# Fitting a minibinder to a polymerase beta nucleotidyltransferase domain-containing protein

How does a small protein grip a surface made mostly of loops, where acidic side chains mingle with prolines and aromatic rings? Charges need water or a polar partner, while rings favor nonpolar cover. Our target, a polymerase beta nucleotidyltransferase domain-containing protein from Pseudomonadota, poses both demands.

The target: MTMPWPCWPSWSDAMAQIDADDLTLLLHCLRHTLPVQEGIRVYVFGSRATYKARPYSDLDLALEHPSHPLPPGLLFQLQSALSESDLPYRVDVIDLNAVSDEFRQAIAPDLVPLELK

The starting binder, 74 residues long: NLVLVMELAGFPVYYDRENRRYVVPVMVLGERFVARVPARAVEGYSELKKRRRIKKHVYRAYRRIDKALRRAAQ

Predicted complex (target, then binder):
């Protein structure tokens, strides 16, 4: 049987971010896991922040609180919630308060904040 | 006899009634492929969850094809 569709779609670097369906799901997980009133900041970094992601690329997230460590177990809880979600790719979460200064400086230009409101 | 039933991340998703599966044409490294998701793999889900599960299956297939093509090009 010949294929009836008019063209063959492809992926491009312009589609490398987080699409609307995935973003909706991601924000839902974050809002249900993170204590909203604690002032925890969430950023995207890595390939999806630099327009280098493929559709299946990992999503790299960095969390920080400006004045104290993240609550114990929060990263594990969030990583677990994201891994159980229907997001179509893996999500890796790091604590910006716990990484080396060298690592923090290396990714700082790429950080893209997510609005949780 | 493929029927267009949805669009995921800019890709058309067709349903193949004869073989009871979703069929998604993709282009990977300039090569044409078709990702296939059996209907039973998403049976019993709401329409929203079905959409999300189909997307996950397509991305997984895309990754496998992409890696296979890159390995063959070495």
């Amino acid at each position: 049987m010949t294929m009836p569709w008019p063209c063959w779609p492809s992926w491009s670097d312009a589609m490398a971010q987080i699409d609307a369906d995935d973003l909706t799901l991601l924000l839902h997980c974050l809002r249900h896991t993170l204590p909203v009133q604690e002032g925890i900041r969430v950023y995207v970094f890595g390939s999806r922040a630099t327009y280098k992601a493929r559709p299946y690329s990992d999503l790299d997230l960095a969390l920080e609180h400006p004045s104290h460590p993240l609550p114990p177990g929060l990263l594990f809880q969030l990583q677990s919630a994201l891994s159980e979600s229907d997001l179509p790719y893996r999500v890796d979460v790091i604590d910006l308060n716990a990484v080396s200064d060298e690592f923090r400086q290396a990714i700082a230009p790429d950080l893209v904040p997510l609005e949780l409101k | 006899n493929l029927v267009l039933v949805m669009e995921l991340a800019g890709f058309p998703v067709y349903y193949d009634r004869e073989n009871r599966r979703y069929v998604v044409p993709v282009m990977v490294l300039g090569e044409r492929f078709v990702a296939r998701v059996p209907a039973r793999a998403v049976e019993g889900y709401s329409e929203l969850k079905k959409r999300r599960r189909i997307k996950k299956h397509v991305y997984r297939a895309y990754r496998r094809i992409d890696k296979a093509l890159r390995r063959a090009a070495q």

Every structure and outcome here comes from computer prediction, and none from experiment. Each variant is made from, and compared with, the best design so far, called the template.

## A9E

Problem: Binder A9, in a loop, grazes target D19. What does glutamate do here?

Solution: Computed binding goes down, and the binder cannot be placed with confidence. Repulsion between the neighboring acids is a plausible cause.

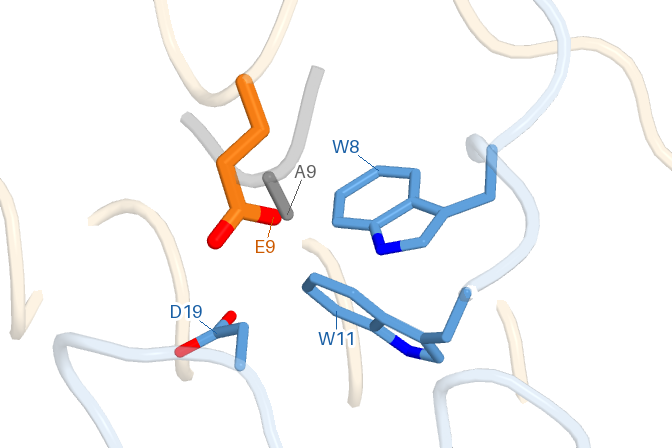
A9E near target W8, W11 and D19, with the old side chain gray, the new one orange and target residues blue. Only one of the repeated predictions is pictured each time, with dashes for its possible hydrogen bonds; a bond that most other predictions lack is treated as absent in the text.

## R63N

Problem: On the binder's helix, R63 rests against target Y56. How does the shorter, neutral asparagine compare?

Solution: It scores above the template, and R63N is carried forward. N63 keeps the Y56 contact and adds a hydrogen bond to target D58, which probably explains the gain. Elsewhere, binder R52 gains a salt bridge to target D21.

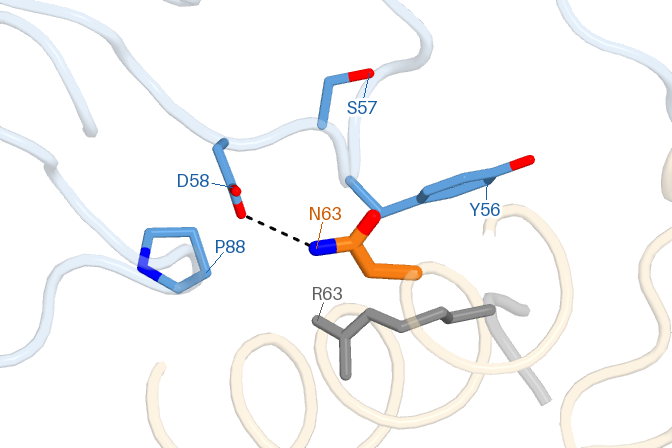
R63N with target Y56, S57, D58 and P88.

## V26F

Problem: V26, on the binder's third strand, brushes target W8, P9 and W11. What follows from offering these rings a phenylalanine?

Solution: A large predicted loss, with no reliable pose. The extra bulk may be awkward in this particular template, but such faint contacts leave the cause unclear.

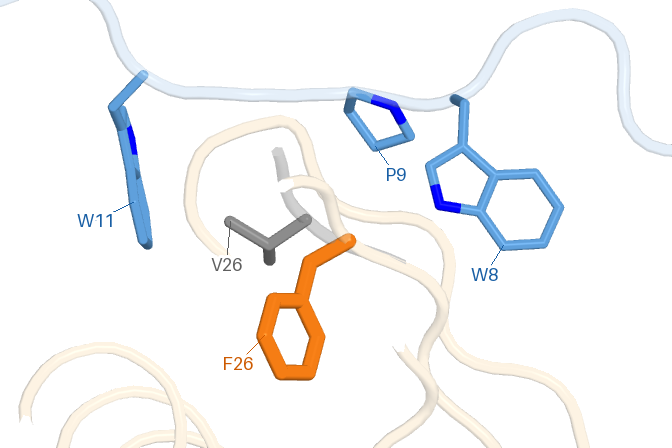
V26F with target W8, P9 and W11.

## L8V

Problem: L8, on the binder's first strand, only just reaches target W11. Does shortening it to valine matter?

Solution: The variant scores far below the template. V8 has no lasting target contact, and binder N63 loses its hydrogen bond to target D58. Leucine may therefore help indirectly, by keeping other residues positioned.

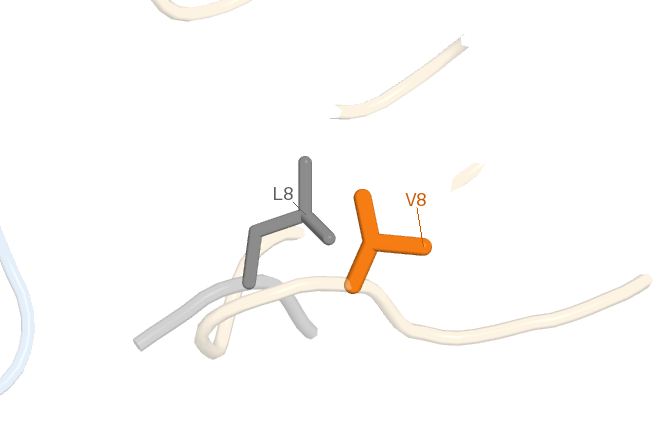
L8V, with no target residue near enough to draw.

## K56I

Problem: Binder K56, on the helix, lies against target P88 and hydrogen-bonds to the backbone of S85. How does isoleucine fare?

Solution: Computed binding drops sharply, and the pose becomes uncertain. Isoleucine offers hydrocarbon for the proline, but its side chain cannot donate a hydrogen bond, a likely part of the cost.

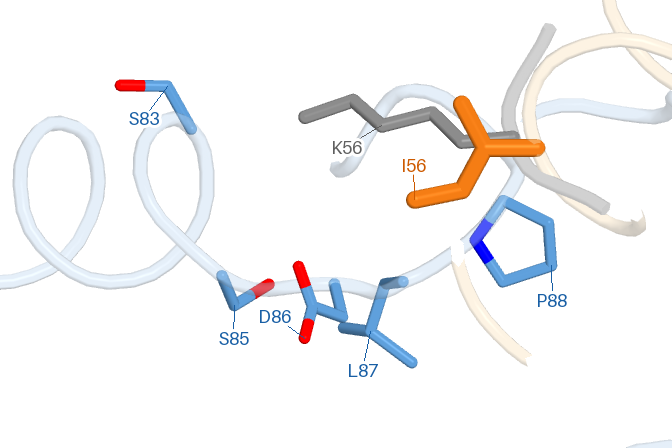
K56I with target S83, S85, D86, L87 and P88.

## Y59R

Problem: Y59, on the binder's helix, nestles among target P55, Y56, P88 and Y89. What does arginine bring to this acid-rich site?

Solution: A large predicted loss, without a dependable pose. The immediate neighbors are rings, which probably suit a flat aromatic side chain better than a flexible, charged one.

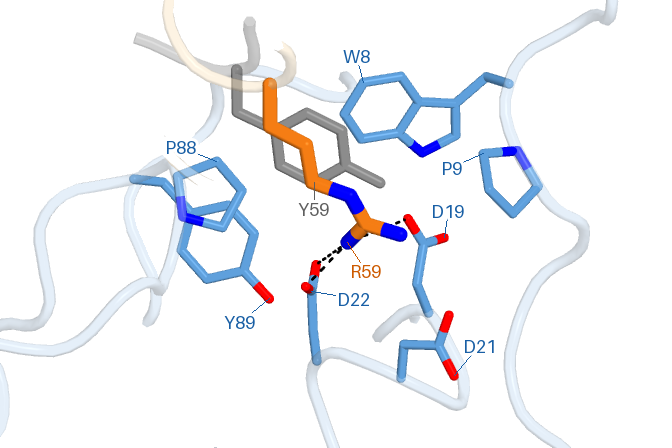
Y59R with target W8, P9, D19, D21, D22, P88 and Y89.

## K56N

Problem: Return to binder K56, with its contacts to target S85 and P88. What about asparagine, which can donate hydrogen bonds?

Solution: It scores far below the template and yields no trustworthy pose. Since isoleucine also loses, the position seems to need lysine's reach, its charge, or both.

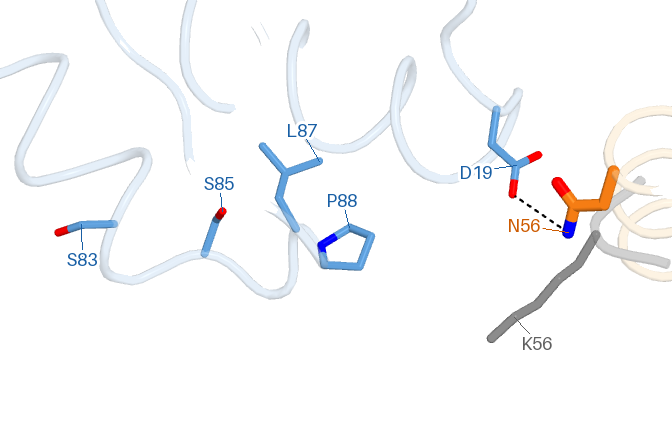
K56N with target D19, S83, S85, L87 and P88.

## Y62M

Problem: Binder Y62, on the helix, leans on target Y56. What happens when methionine replaces the ring?

Solution: Computed binding goes up, and Y62M joins R63N in the template. M62 still meets Y56, and its flexible chain may fit that ring more comfortably. Binder A9 and P12 lose their packing against target W11 and P9, respectively, so the contacts alone do not explain the gain.

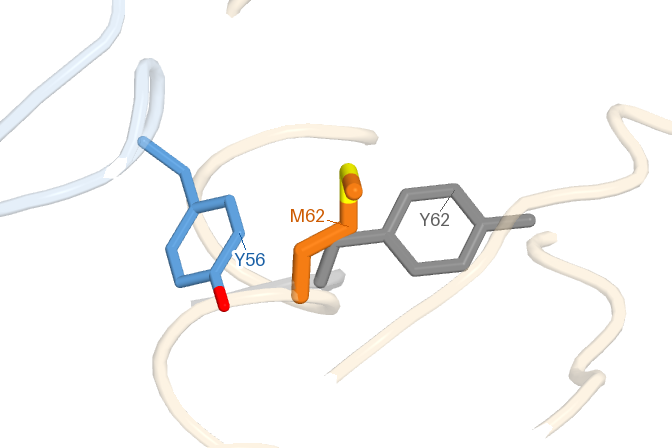
Y62M beside target Y56.

## P12V

Problem: P12, on the binder's second strand, now only skims target C7 and P9. What does valine, a common strand residue, change?

Solution: The variant scores level with the template, which stays as it is. V12 makes no stable target contact, suggesting that this position contributes little.

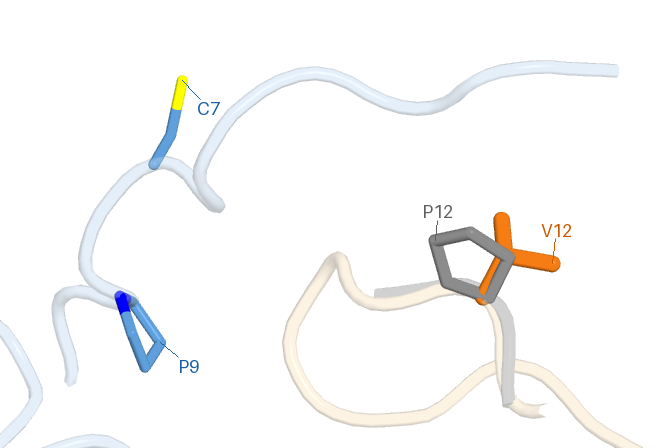
P12V with target C7 and P9.

## V26F/R53N

Problem: Binder V26 lightly touches target W8 and P9, while R53 on the binder's helix forms a salt bridge with target D86. How do phenylalanine and asparagine fare together?

Solution: Computed binding is about unchanged, and neither mutation is kept. F26 only brushes W8 and P9, N53 grazes D86, and binder A9 gains contacts with target W11 and P55. V26F alone loses heavily on the earlier template, but Y62M is now present too, so R53N cannot be credited with the difference.

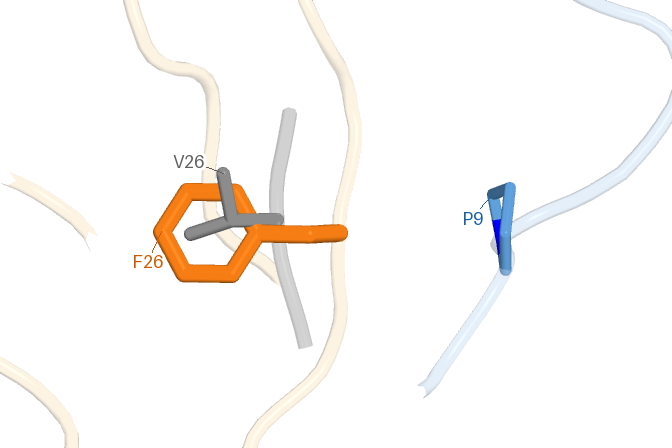
V26F, from the V26F/R53N variant, beside target P9.

## F33E

Problem: F33, on the binder's fourth strand, makes glancing contact with target W8. What comes of trading its ring for an acid?

Solution: A predicted loss. E33 just reaches target W5, and the pose shifts, bringing binder F11 against target P6 and W8. Phenylalanine may support the binder's own packing in a way glutamate cannot.

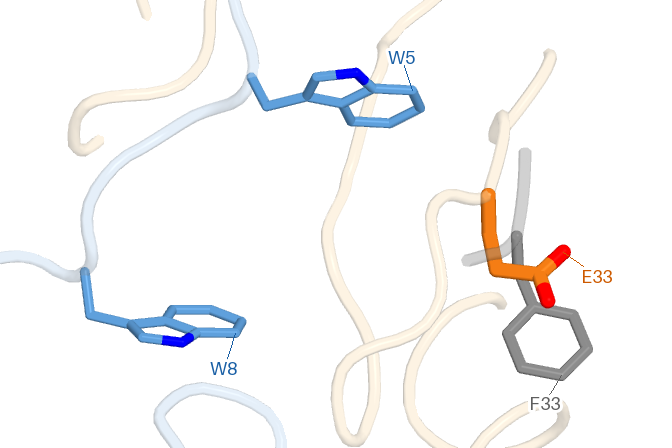
F33E with target W5 and W8.

## P25L

Problem: P25, on the binder's third strand, sits against target W5 and W8. How does leucine suit the tryptophans?

Solution: It scores about even, and the template stands. L25 has no persistent target contact, so proline's packing appears dispensable.

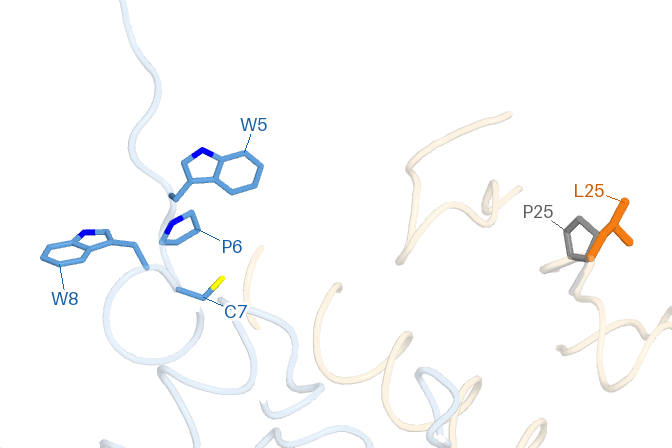
P25L with target W5, P6, C7 and W8.

## K55V

Problem: Binder K55, on the helix, forms salt bridges with target D19 and D22 and lies along P88. What does valine do in its place?

Solution: Computed binding falls steeply. V55 hardly reaches P88, both salt bridges vanish, and binder R52 leaves target L25. The missing charge pairing is the likeliest cause.

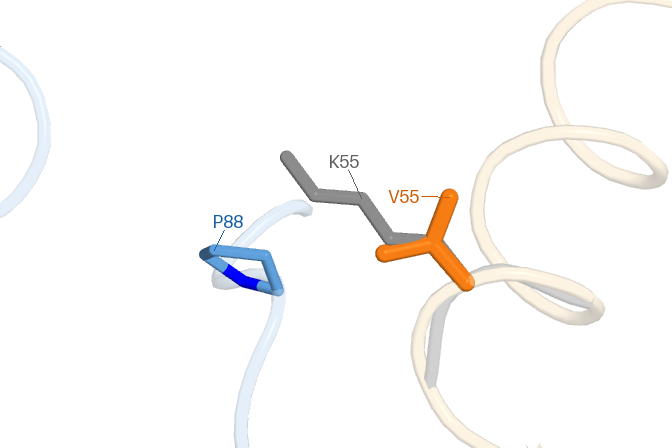
K55V near target P88, with the old binder laid onto the new pose.

## Y14F

Problem: Y14, on the binder's second strand, contacts target W5. Does removing its hydroxyl matter?

Solution: There is no clear predicted change, so tyrosine stays. F14 rests on target M3 instead, suggesting that the hydroxyl is unnecessary and one nonpolar partner can replace another.

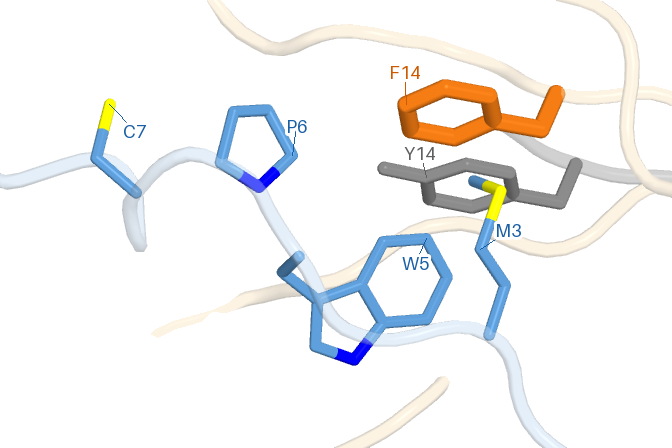
Y14F with target M3, W5, P6 and C7.

## F11M/P25Y

Problem: On the binder's second and third strands, F11 contacts target P9 and W11, and P25 contacts target W5 and W8. What happens with methionine and tyrosine in their places?

Solution: A predicted gain, and both mutations enter the template. The pose shifts, with M11 on target P6 and Y25 on W5, although binder K67 approaches the like-charged target R90. The pair may fit the target's N-terminal loop better, but neither mutation is tested alone.

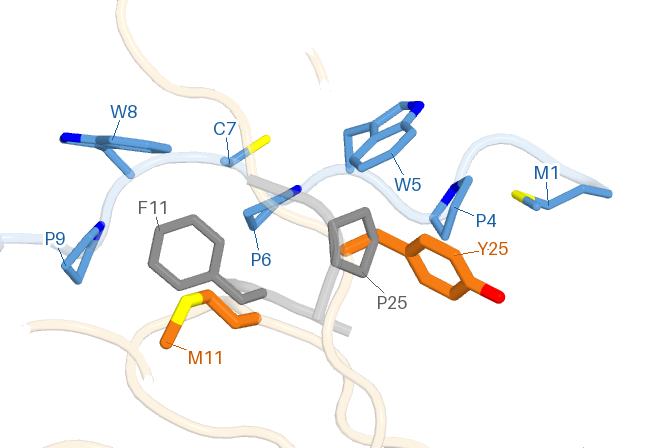
F11M/P25Y with target M1, P4, W5, P6, C7, W8 and P9.

## K55V on the F11M/P25Y template

Problem: In the shifted pose, binder K55 still pairs with target D19 and D22 and touches P88. How does valine fare in this setting?

Solution: It again scores far below the template. V55 retains only a trace of the P88 contact, and as the pose moves, binder R53 loses target D86 and binder Y59 loses target Y89. Lysine's salt bridges probably help hold the whole helix in place.

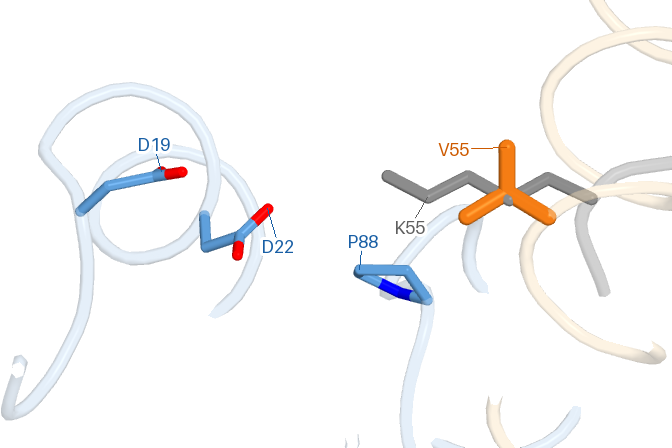
K55V with target D19, D22 and P88.

## M62V

Problem: Binder M62 lies against target Y56. What does the smaller, branched valine do at this helix position?

Solution: Computed binding holds about steady, and methionine remains. The pose shifts, V62 touches target W11 as well as Y56, and binder L8 gains a backbone hydrogen bond with W11. The added contacts bring no clear benefit, and either nonpolar side chain seems adequate.

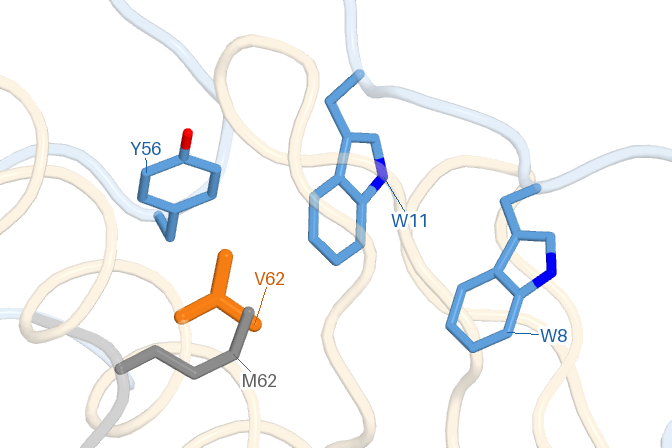
M62V with target W8, W11 and Y56.

## What this target wants from a binder

The best design carries F11M/P25Y/Y62M/R63N. It scores far above the start, and its interface is predicted with confidence.

Its sequence: NLVLVMELAGMPVYYDRENRRYVVYVMVLGERFVARVPARAVEGYSELKKRRRIKKHVYRAMNRIDKALRRAAQ

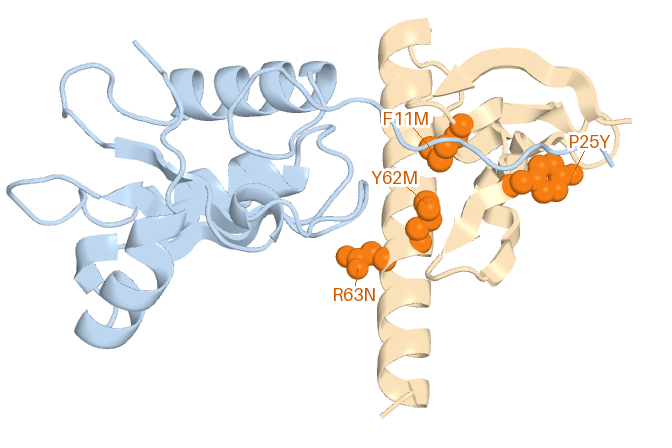
The final complex, with the target pale blue, the binder pale orange and the side chains of F11M/P25Y/Y62M/R63N as orange spheres.

The predictions favor an interface carried by the binder's helix. Its core is a lysine at 55 for target D19 and D22, a lysine at 56 for the target's S85 backbone and P88, and a tyrosine at 59 among the target's prolines and tyrosines. Around target Y56, they favor methionine or valine at binder position 62 and a small amide at 63 that can reach target D58. Binder K49, R52 and D66 also contact the target, but their importance is untested.

The binder's strands tolerate the nonpolar swaps tried at 12, 14 and 25, and the M11/Y25 pair gives a predicted gain against target P6 and W5.

The predictions argue against removing either core lysine, putting arginine at binder position 59, or placing glutamate at 9 or 33. Light contact is no guarantee that a position is free to change: shortening binder L8 brings a large predicted loss, as does phenylalanine alone at 26.